Substitutions in a nanobody directed at a YbaB/EbfC family protein

The target is a YbaB/EbfC DNA-binding family protein from Micromonospora.

Target sequence: MATVEVTVRSPDGLVEVVVTAGGRITDVRFLGPLHARNPRDVAGSVQSAVTAAADAAQWAREKLHNETFAAYRPLAGA

Starting nanobody, numbered sequentially along the chain: EVQLLESGGGLVQPGGSLRLSCAASGRTLNIWYMGWFRQAPGKGREFVATIEWLDGSPYYGDSVKGRFTISRDNSKNTAYLQMNSLRAEDTAVYYCAAVLVRTSRIRDAEWYQYWGQGTQVTVSS

In silico complex, binder last:
């Protein structure tokens, strides 16, 4: 449950971050050449992706919580 | 934030074809999956198809496999659902859906973040 992984991208599509629902970052990936980019822009993309990853982890926890909640209150059977 | 604008629904005879479109706006570079669910009266939302945005890998529900084809045009931020060999049981409201997070739960409506308004598809018998 806390180990379920999700992946997000920075708004510019450059950086991917893999995070667990528990909030642990397990990977950071770059989707394009970095040497041709302004280092401040790359840093901004990483920061944006890390922020988005924290939000995604919380979102994933909410969805996993709802799955548990649905198990206690079945609507029509799965 | 992503907004989805659907089009292409309508009335068609059994055996006919329709093409649904779903145009995305907003943070479209962050889309991981975009696809369709459908809901017939009195039923829950059924997974139809989804496509992984970057590589174009399609995924289909069992009831539509071989008859429906999902594709996308990244330059227009638009996904397409080509529906062939339509049957009466395909009658439903079709909802476009998108998620900005990679997840293994691509067939579960609860794991999609953004939804279109729905487009009615009616296959008259």
């Amino acid at each position: 449950m806390a180990t379920v992984e999700v992946t997000v991208r920075s708004p510019d599509g450059l950086v991917e971050v893999v995070v667990t629902a528990g909030g642990r970052i397990t990977d950071v990936r770059f989707l394009g050449p970095l040497h041709a980019r302004n280092p401040r822009d790359v840093a901004g993309s990483v920061q944006s992706a890390v922020t988005a990853a924290a939000d995604a982890a919380q979102w994933a926890r909410e969805k996993l919580h709802n799955e548990t909640f649905a198990a206690y209150r079945p609507l029509a059977g799965a | 934030e992503v907004q989805l604008l659907e089009s292409g629904g309508g009335l068609v005879q059994p055996g006919g074809s329709l093409r649904l479109s779903c145009a995305a706006s907003g943070r479209t570079l962050n889309i991981w999956y975009m696809g369709w669910f459908r809901q017939a009266p009195g039923k829950g939302r059924e997974f139809v198809a989804t496509i992984e945005w970057l590589d174009g890998s399609p995924y289909y529900g069992d009831s539509v496999k071989g008859r429906f084809t999902i594709s996308r045009d990244n330059s227009k931020n638009t996904a397409y659902l080509q529906m062939n060999s339509l049957r009466a049981e395909d009658t439903a409201v079709y909802y476009c859906a998108a998620v900005l997070v990679r997840t293994s739960r691509i067939r579960d409506a609860e794991w999609y973040q953004y939804w279109g308004q729905g487009t009615q598809v009616t296959v008259s018998s």

None of these binders has been made or assayed; all structures and binding effects are computed predictions.

The first variant carries L29Y in CDR1 of the binder, where leucine only grazes P11 in a target loop. Relative to the starting design, which serves as the reference, predicted binding moves downward. The tyrosine rests more fully against P11, so the contacts do not explain the decline. L29 is retained.

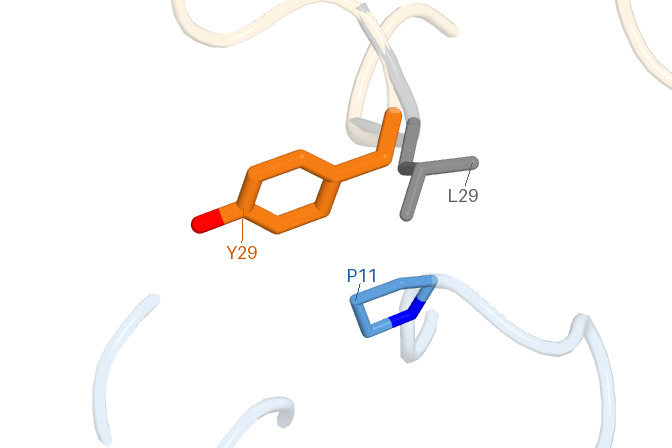
L29Y beside target P11, with the earlier binder overlaid on the new pose, the old side chain in gray, the new one in orange and the target in blue. Each close-up shows one of several predicted models, with close polar atoms joined by dashes; some don't hold up in repeat predictions, and the text doesn't count them.

L54I+V99T alters binder L54 in CDR2, which lies against target R9, and V99 in CDR3, which lies against target W59. With this pair included, the binder is expected to underperform the reference. I54 still meets R9, but T99 nearly loses W59, while binder E110 gains a salt bridge to target K63. Weaker nonpolar packing on the tryptophan is a plausible cause, although the two substitutions are not separated. Neither is kept.

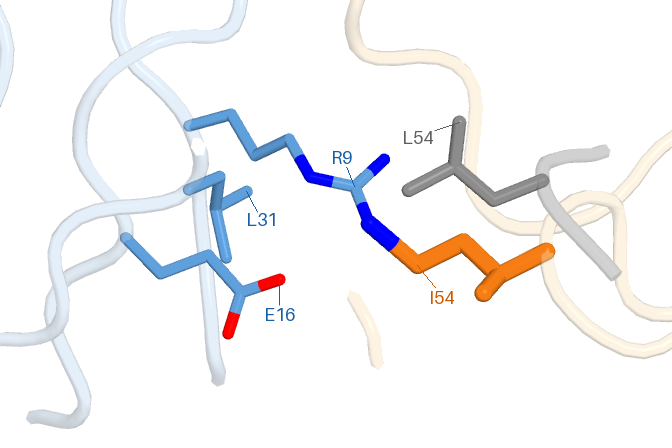
L54I with target R9, E16 and L31.

L54K+R102M replaces the same leucine beside R9, together with binder R102, which contacts target T7 and shares a backbone-to-backbone hydrogen bond with it. Introduced into this binder, the pair is a roughly neutral change for predicted binding. K54 forms a salt bridge with target E16 but also brings positive charge close to R9, and these effects may cancel. M102 preserves both interactions with T7, consistent with a main-chain bond that does not need arginine. Binder V101 and T103 add contacts with target V8 and W59, respectively. The reference is unchanged.

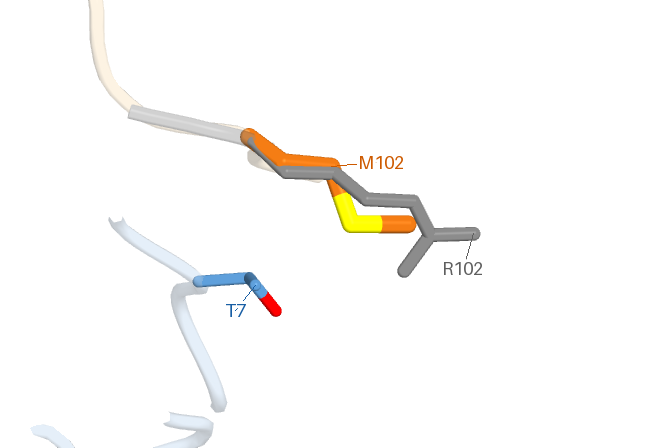
R102M with target T7.

L54F alone puts an aromatic ring in place of the leucine that rests on target R9. The variant is predicted to bind about as strongly as the reference. Phenylalanine lies against the same arginine and gains no new partner, suggesting that either nonpolar side chain serves in this background. The substitution is not adopted here.

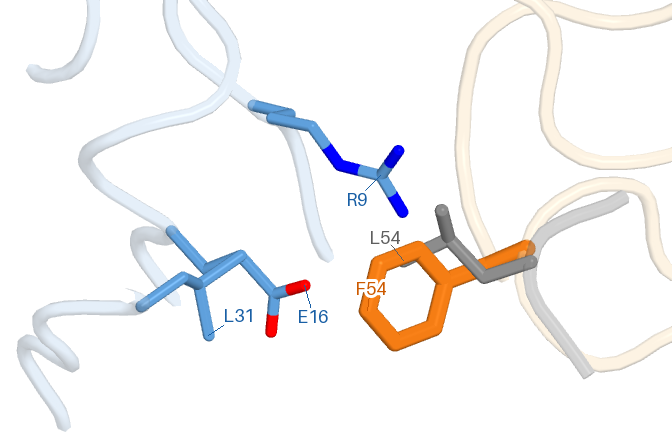
L54F with target R9, E16 and L31.

W32E+R105V changes two binder loops. W32 in CDR1 covers the target strand residues T7, R9 and E16, and R105 in CDR3 forms a salt bridge with E67 on the target helix. In the model, the pair strongly disfavors binding. No reliable bound arrangement emerges, so new contacts cannot be assigned. Loss of the broad aromatic surface, loss of the charge pair, or both could be responsible, and the variant is discarded.

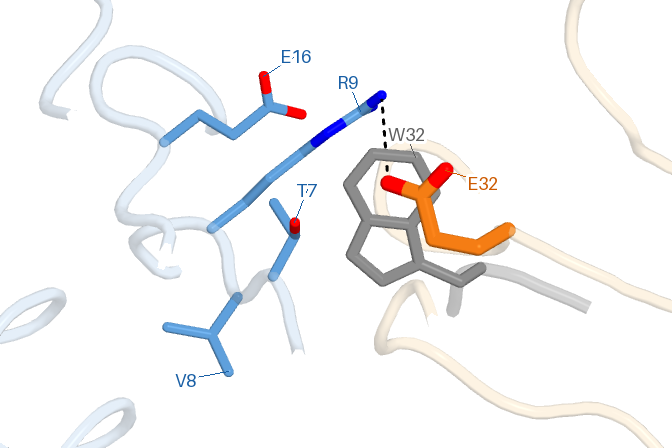
W32E with target T7, V8, R9 and E16.

R105I exchanges only the arginine that pairs with target E67, introducing a branched nonpolar side chain. Predicted binding falls steeply, and the binder's placement becomes uncertain. Isoleucine has neither the reach nor the charge to engage the glutamate, which suggests that this salt bridge is an important anchor on the helix. R105 stays.

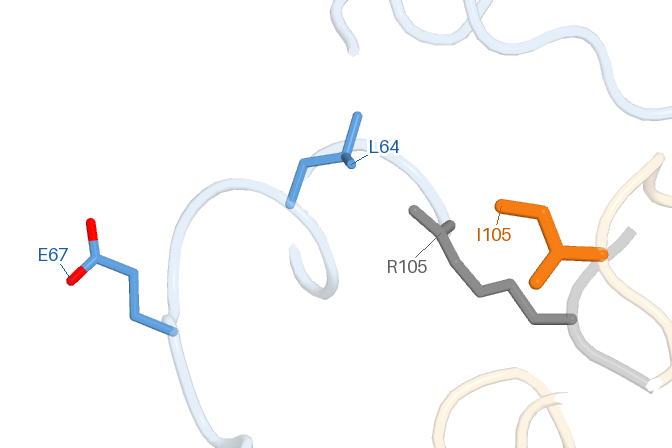
R105I with target L64 and E67.

W32D places a short acidic residue where the binder's tryptophan spans target T7, R9 and E16. As long as it is included, the binder is expected to fall far short of the reference. The model gives no dependable complex. Aspartate probably leaves much of the strand surface uncovered and may also repel E16. Because this substitution stands alone, it shows that position 32 is sensitive even with R105 intact. W32 is retained.

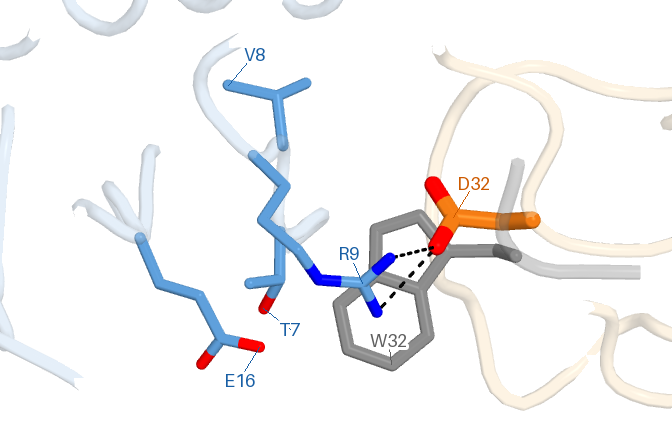
W32D with target T7, V8, R9 and E16.

W32L+V101M makes the residue over target T7, R9 and E16 aliphatic and lengthens binder V101, which touches target V6 and W59. Together, the substitutions are a large setback for predicted binding, and the position of the binder is unresolved. Nonpolar character alone may be unable to replace the flat tryptophan ring, but a contribution from methionine cannot be excluded. Neither is carried forward.

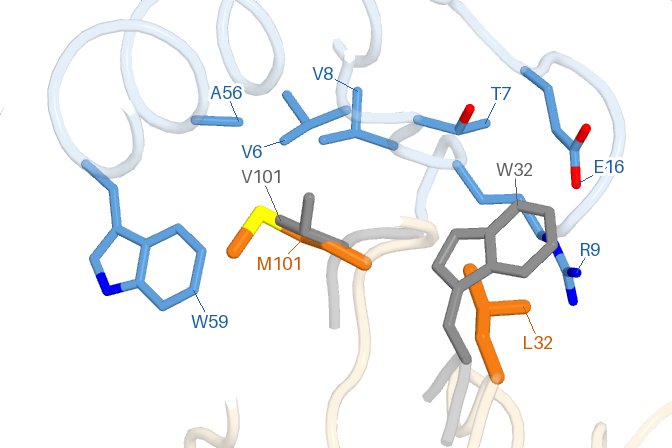
W32L+V101M with target V6, T7, V8, R9, E16, A56 and W59.

R27D+L54W reverses the charge of binder R27, which has no persistent target contact, and enlarges the leucine next to target R9. According to the prediction, this variant probably binds about as strongly as the reference. D27 likewise finds no stable partner, and W54 lies against R9 as leucine does. The unchanged set of partners fits the neutral result, and the reference stays as it is.

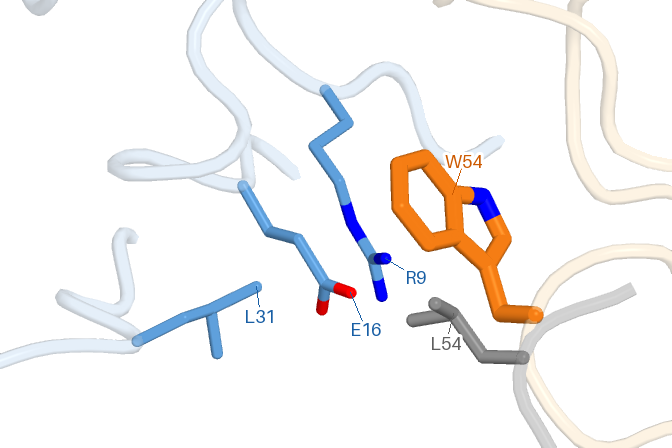
L54W with target R9, E16 and L31.

V101W+E110Y introduces two aromatic residues into CDR3, where V101 contacts target V6 and W59 and the backbone of E110 hydrogen-bonds to target K63. The combination disfavors binding in the model. Yet W101 adds target V8 and A56 to its partners, while Y110 keeps the backbone bond, lies against target K63, N66 and E67, and hydrogen-bonds to N66. These gains do not account for the result, and they show that more contacts need not mean a better design. The pair is dropped.

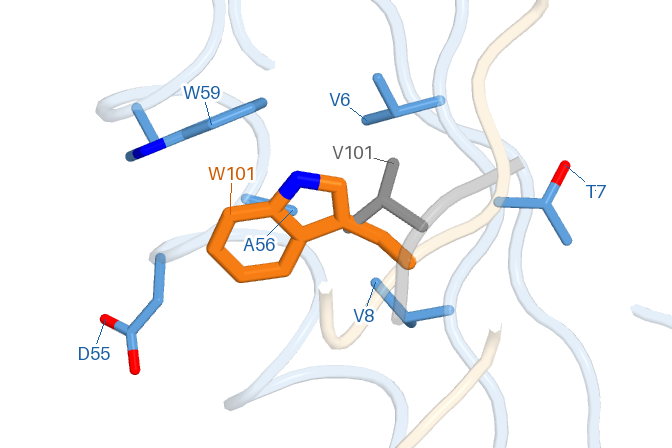
V101W with target V6, T7, V8, D55, A56 and W59.

V101F+D108H again replaces the valine between target V6 and W59, along with binder D108, whose negative charge sits near that of target E67. Predicted binding moves upward, and this variant becomes the reference. F101 retains V6 and W59 and reaches target A56, while H108 only brushes E67. Elsewhere in the binder, L29 settles against target P11, W111 trades its packing on W59 for a backbone hydrogen bond, and E110 loses its bond to K63. Better filling of the space between strand and helix and relief of charge repulsion are both plausible, and the gain cannot be assigned to either substitution alone.

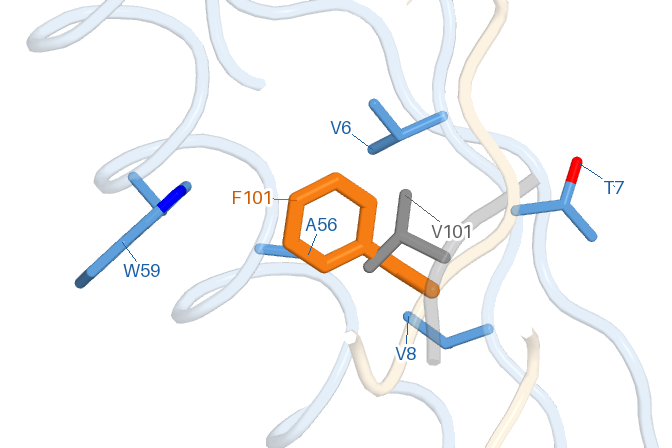
V101F with target V6, T7, V8, A56 and W59.

W32Y+F101H alters two rings of the new reference, in which W32 covers target T7, V8, R9 and E16, and F101 meets target V6, A56 and W59. With both substitutions present, the binder is expected to underperform the reference. Y32 keeps the first three partners and hydrogen-bonds to E16, and H101 adds V8. Binder N30 gains a hydrogen bond to the backbone of target S10, L29 loses its packing on P11, and W111 reverts to packing on W59. The smaller or more polar rings may suit these surfaces less well, though the contacts alone do not show why. Neither is kept.

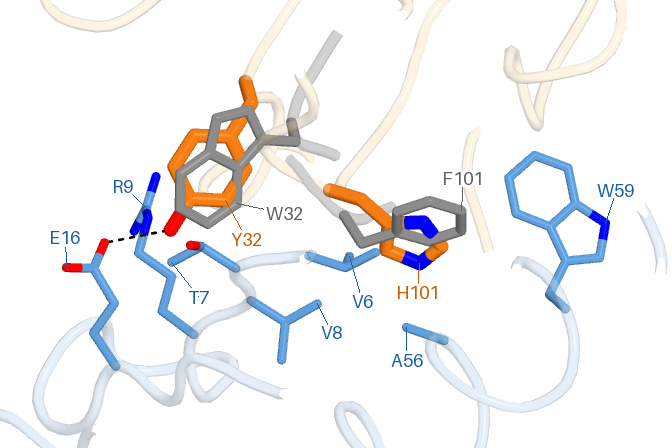
W32Y+F101H with target V6, T7, V8, R9, E16, A56 and W59.

N30L+W32H changes binder N30, which hydrogen-bonds to the backbone of target R9, and the nearby tryptophan over T7, V8, R9 and E16. In this binder, the pair is a severe setback for predicted binding, with no trustworthy geometry for the complex. The leucine side chain cannot make the asparagine's hydrogen bond, and histidine offers much less surface than tryptophan. Either could loosen CDR1 from the target, so the importance of N30 itself remains uncertain. The variant is set aside.

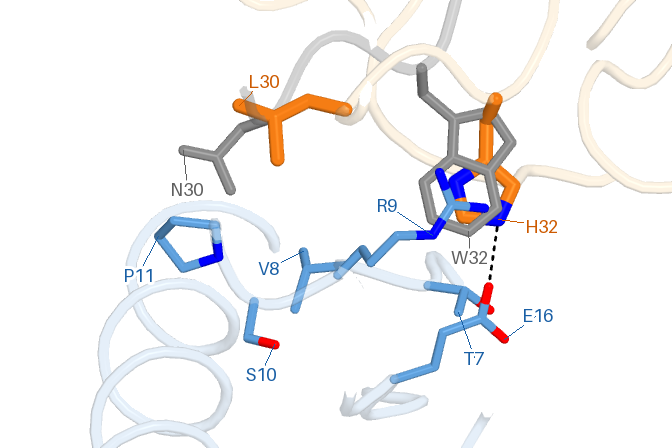
N30L+W32H with target T7, V8, R9, S10, P11 and E16.

L54F is next made in the V101F+D108H background, where the binder's leucine still rests on target R9. The variant is predicted to bind more strongly and becomes the reference. R9 remains the partner of position 54. An aromatic face can interact favorably with arginine, but L54F is neutral in the starting design, as is the variant containing L54W. The benefit therefore seems to depend on the rest of the binder, in a way the contacts do not reveal.

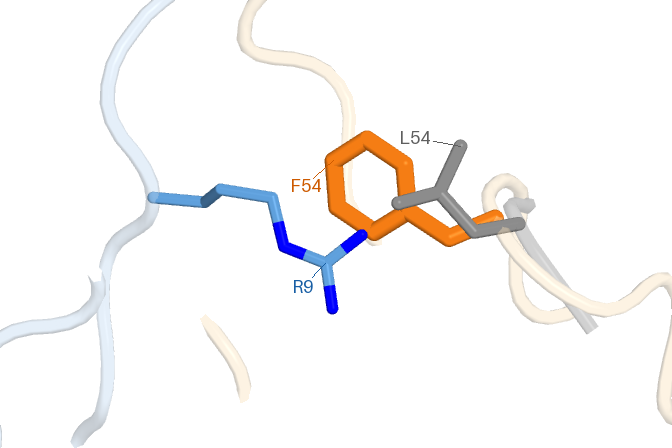
L54F with target R9.

W111Y shrinks a CDR3 residue that engages much of the target helix. The tryptophan lies against A60, K63 and L64, hydrogen-bonds to E67 and has a backbone hydrogen bond with W59. This single substitution strongly disfavors modelled binding. Y111 makes only glancing contact with W59 and K63, and the binder also loses the R105 salt bridge to E67 and the L29 contact with P11. The larger indole ring appears to seat CDR3 and thereby support interactions beyond its own. W111 is retained.

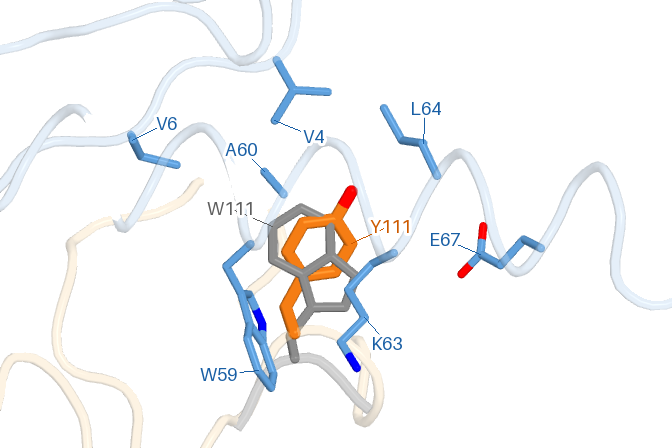
W111Y with target V4, V6, W59, A60, K63, L64 and E67.

F101Y adds a hydroxyl to the binder ring that sits among target V6, A56 and W59. Predicted binding declines. Y101 keeps A56 and W59 but contacts V8 in place of V6. Binder E110 regains its backbone bond to K63, and W111 exchanges its backbone bond with W59 for packing. The hydroxyl is probably awkward to accommodate in this largely nonpolar site and may shift the ring. F101 stays.

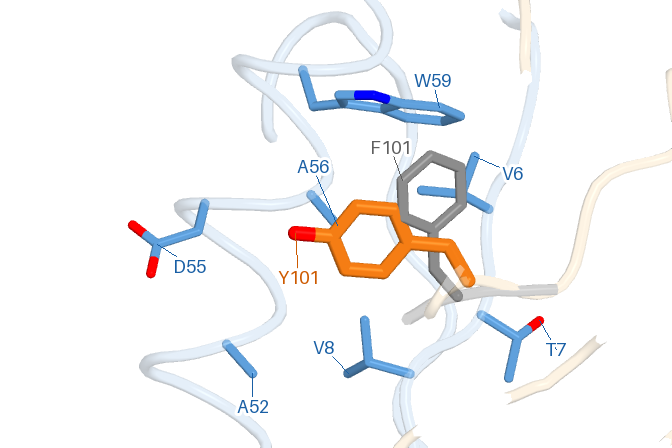
F101Y with target V6, T7, V8, A52, D55, A56 and W59.

F101N+E110K replaces the same ring at target V6, A56 and W59 with a small amide, and reverses the charge of binder E110, which now lies near the similarly charged target E67. With these substitutions, the binder is expected to perform far below the reference, and no bound arrangement is well supported. Lysine could in principle complement E67, so the loss of nonpolar packing at position 101 is the likelier cause, although this variant does not isolate it. Neither substitution is adopted.

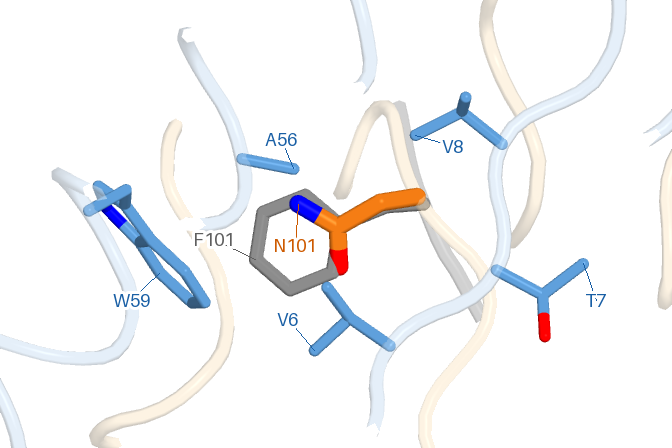
F101N with target V6, T7, V8, A56 and W59.

The best design overall is L54F+V101F+D108H. Its predicted binding is far better than that of the starting nanobody, and its interface is modelled with moderate confidence.

Final sequence: EVQLLESGGGLVQPGGSLRLSCAASGRTLNIWYMGWFRQAPGKGREFVATIEWFDGSPYYGDSVKGRFTISRDNSKNTAYLQMNSLRAEDTAVYYCAAVLFRTSRIRHAEWYQYWGQGTQVTVSS

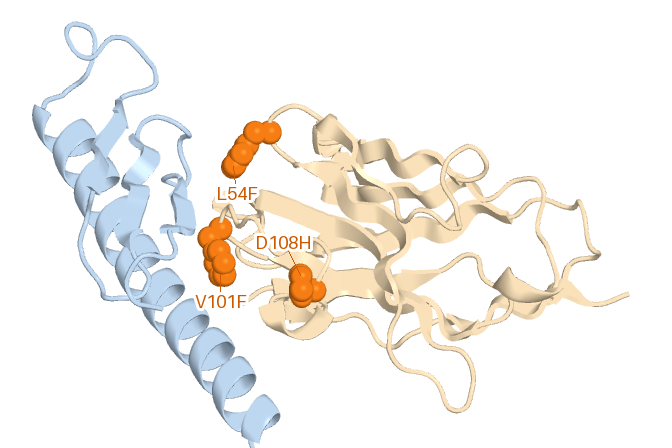
The whole final complex, with the target in pale blue, the binder in pale orange and the side chains of L54F+V101F+D108H as orange spheres.

The predictions favor a binder that holds both the strands and the helix of this target. On the strands, they favor tryptophan at binder position 32, covering target T7, V8 and R9. It is accompanied by the N30 hydrogen bond to the R9 backbone, leucine at 29 against P11, and a main-chain bond from position 102 to T7 that methionine can also supply. Position 54, beside R9, is comparatively tolerant, with phenylalanine preferred to leucine once V101F+D108H is present. On the helix, binder W111 against A60, K63 and L64 and binder R105 paired with E67 appear to carry the interface. Between the two surfaces, the favored residue is phenylalanine at 101, against target V6, A56 and W59, in combination with histidine in place of the acidic residue at 108.

The predictions argue against replacing W32 or W111, even with another aromatic residue, against removing the charge at 105, and against tyrosine at 29 or polar side chains at 101. Added bulk and extra contacts do not reliably improve predicted binding, which appears to depend more on matching the size and polarity of each side chain to its site.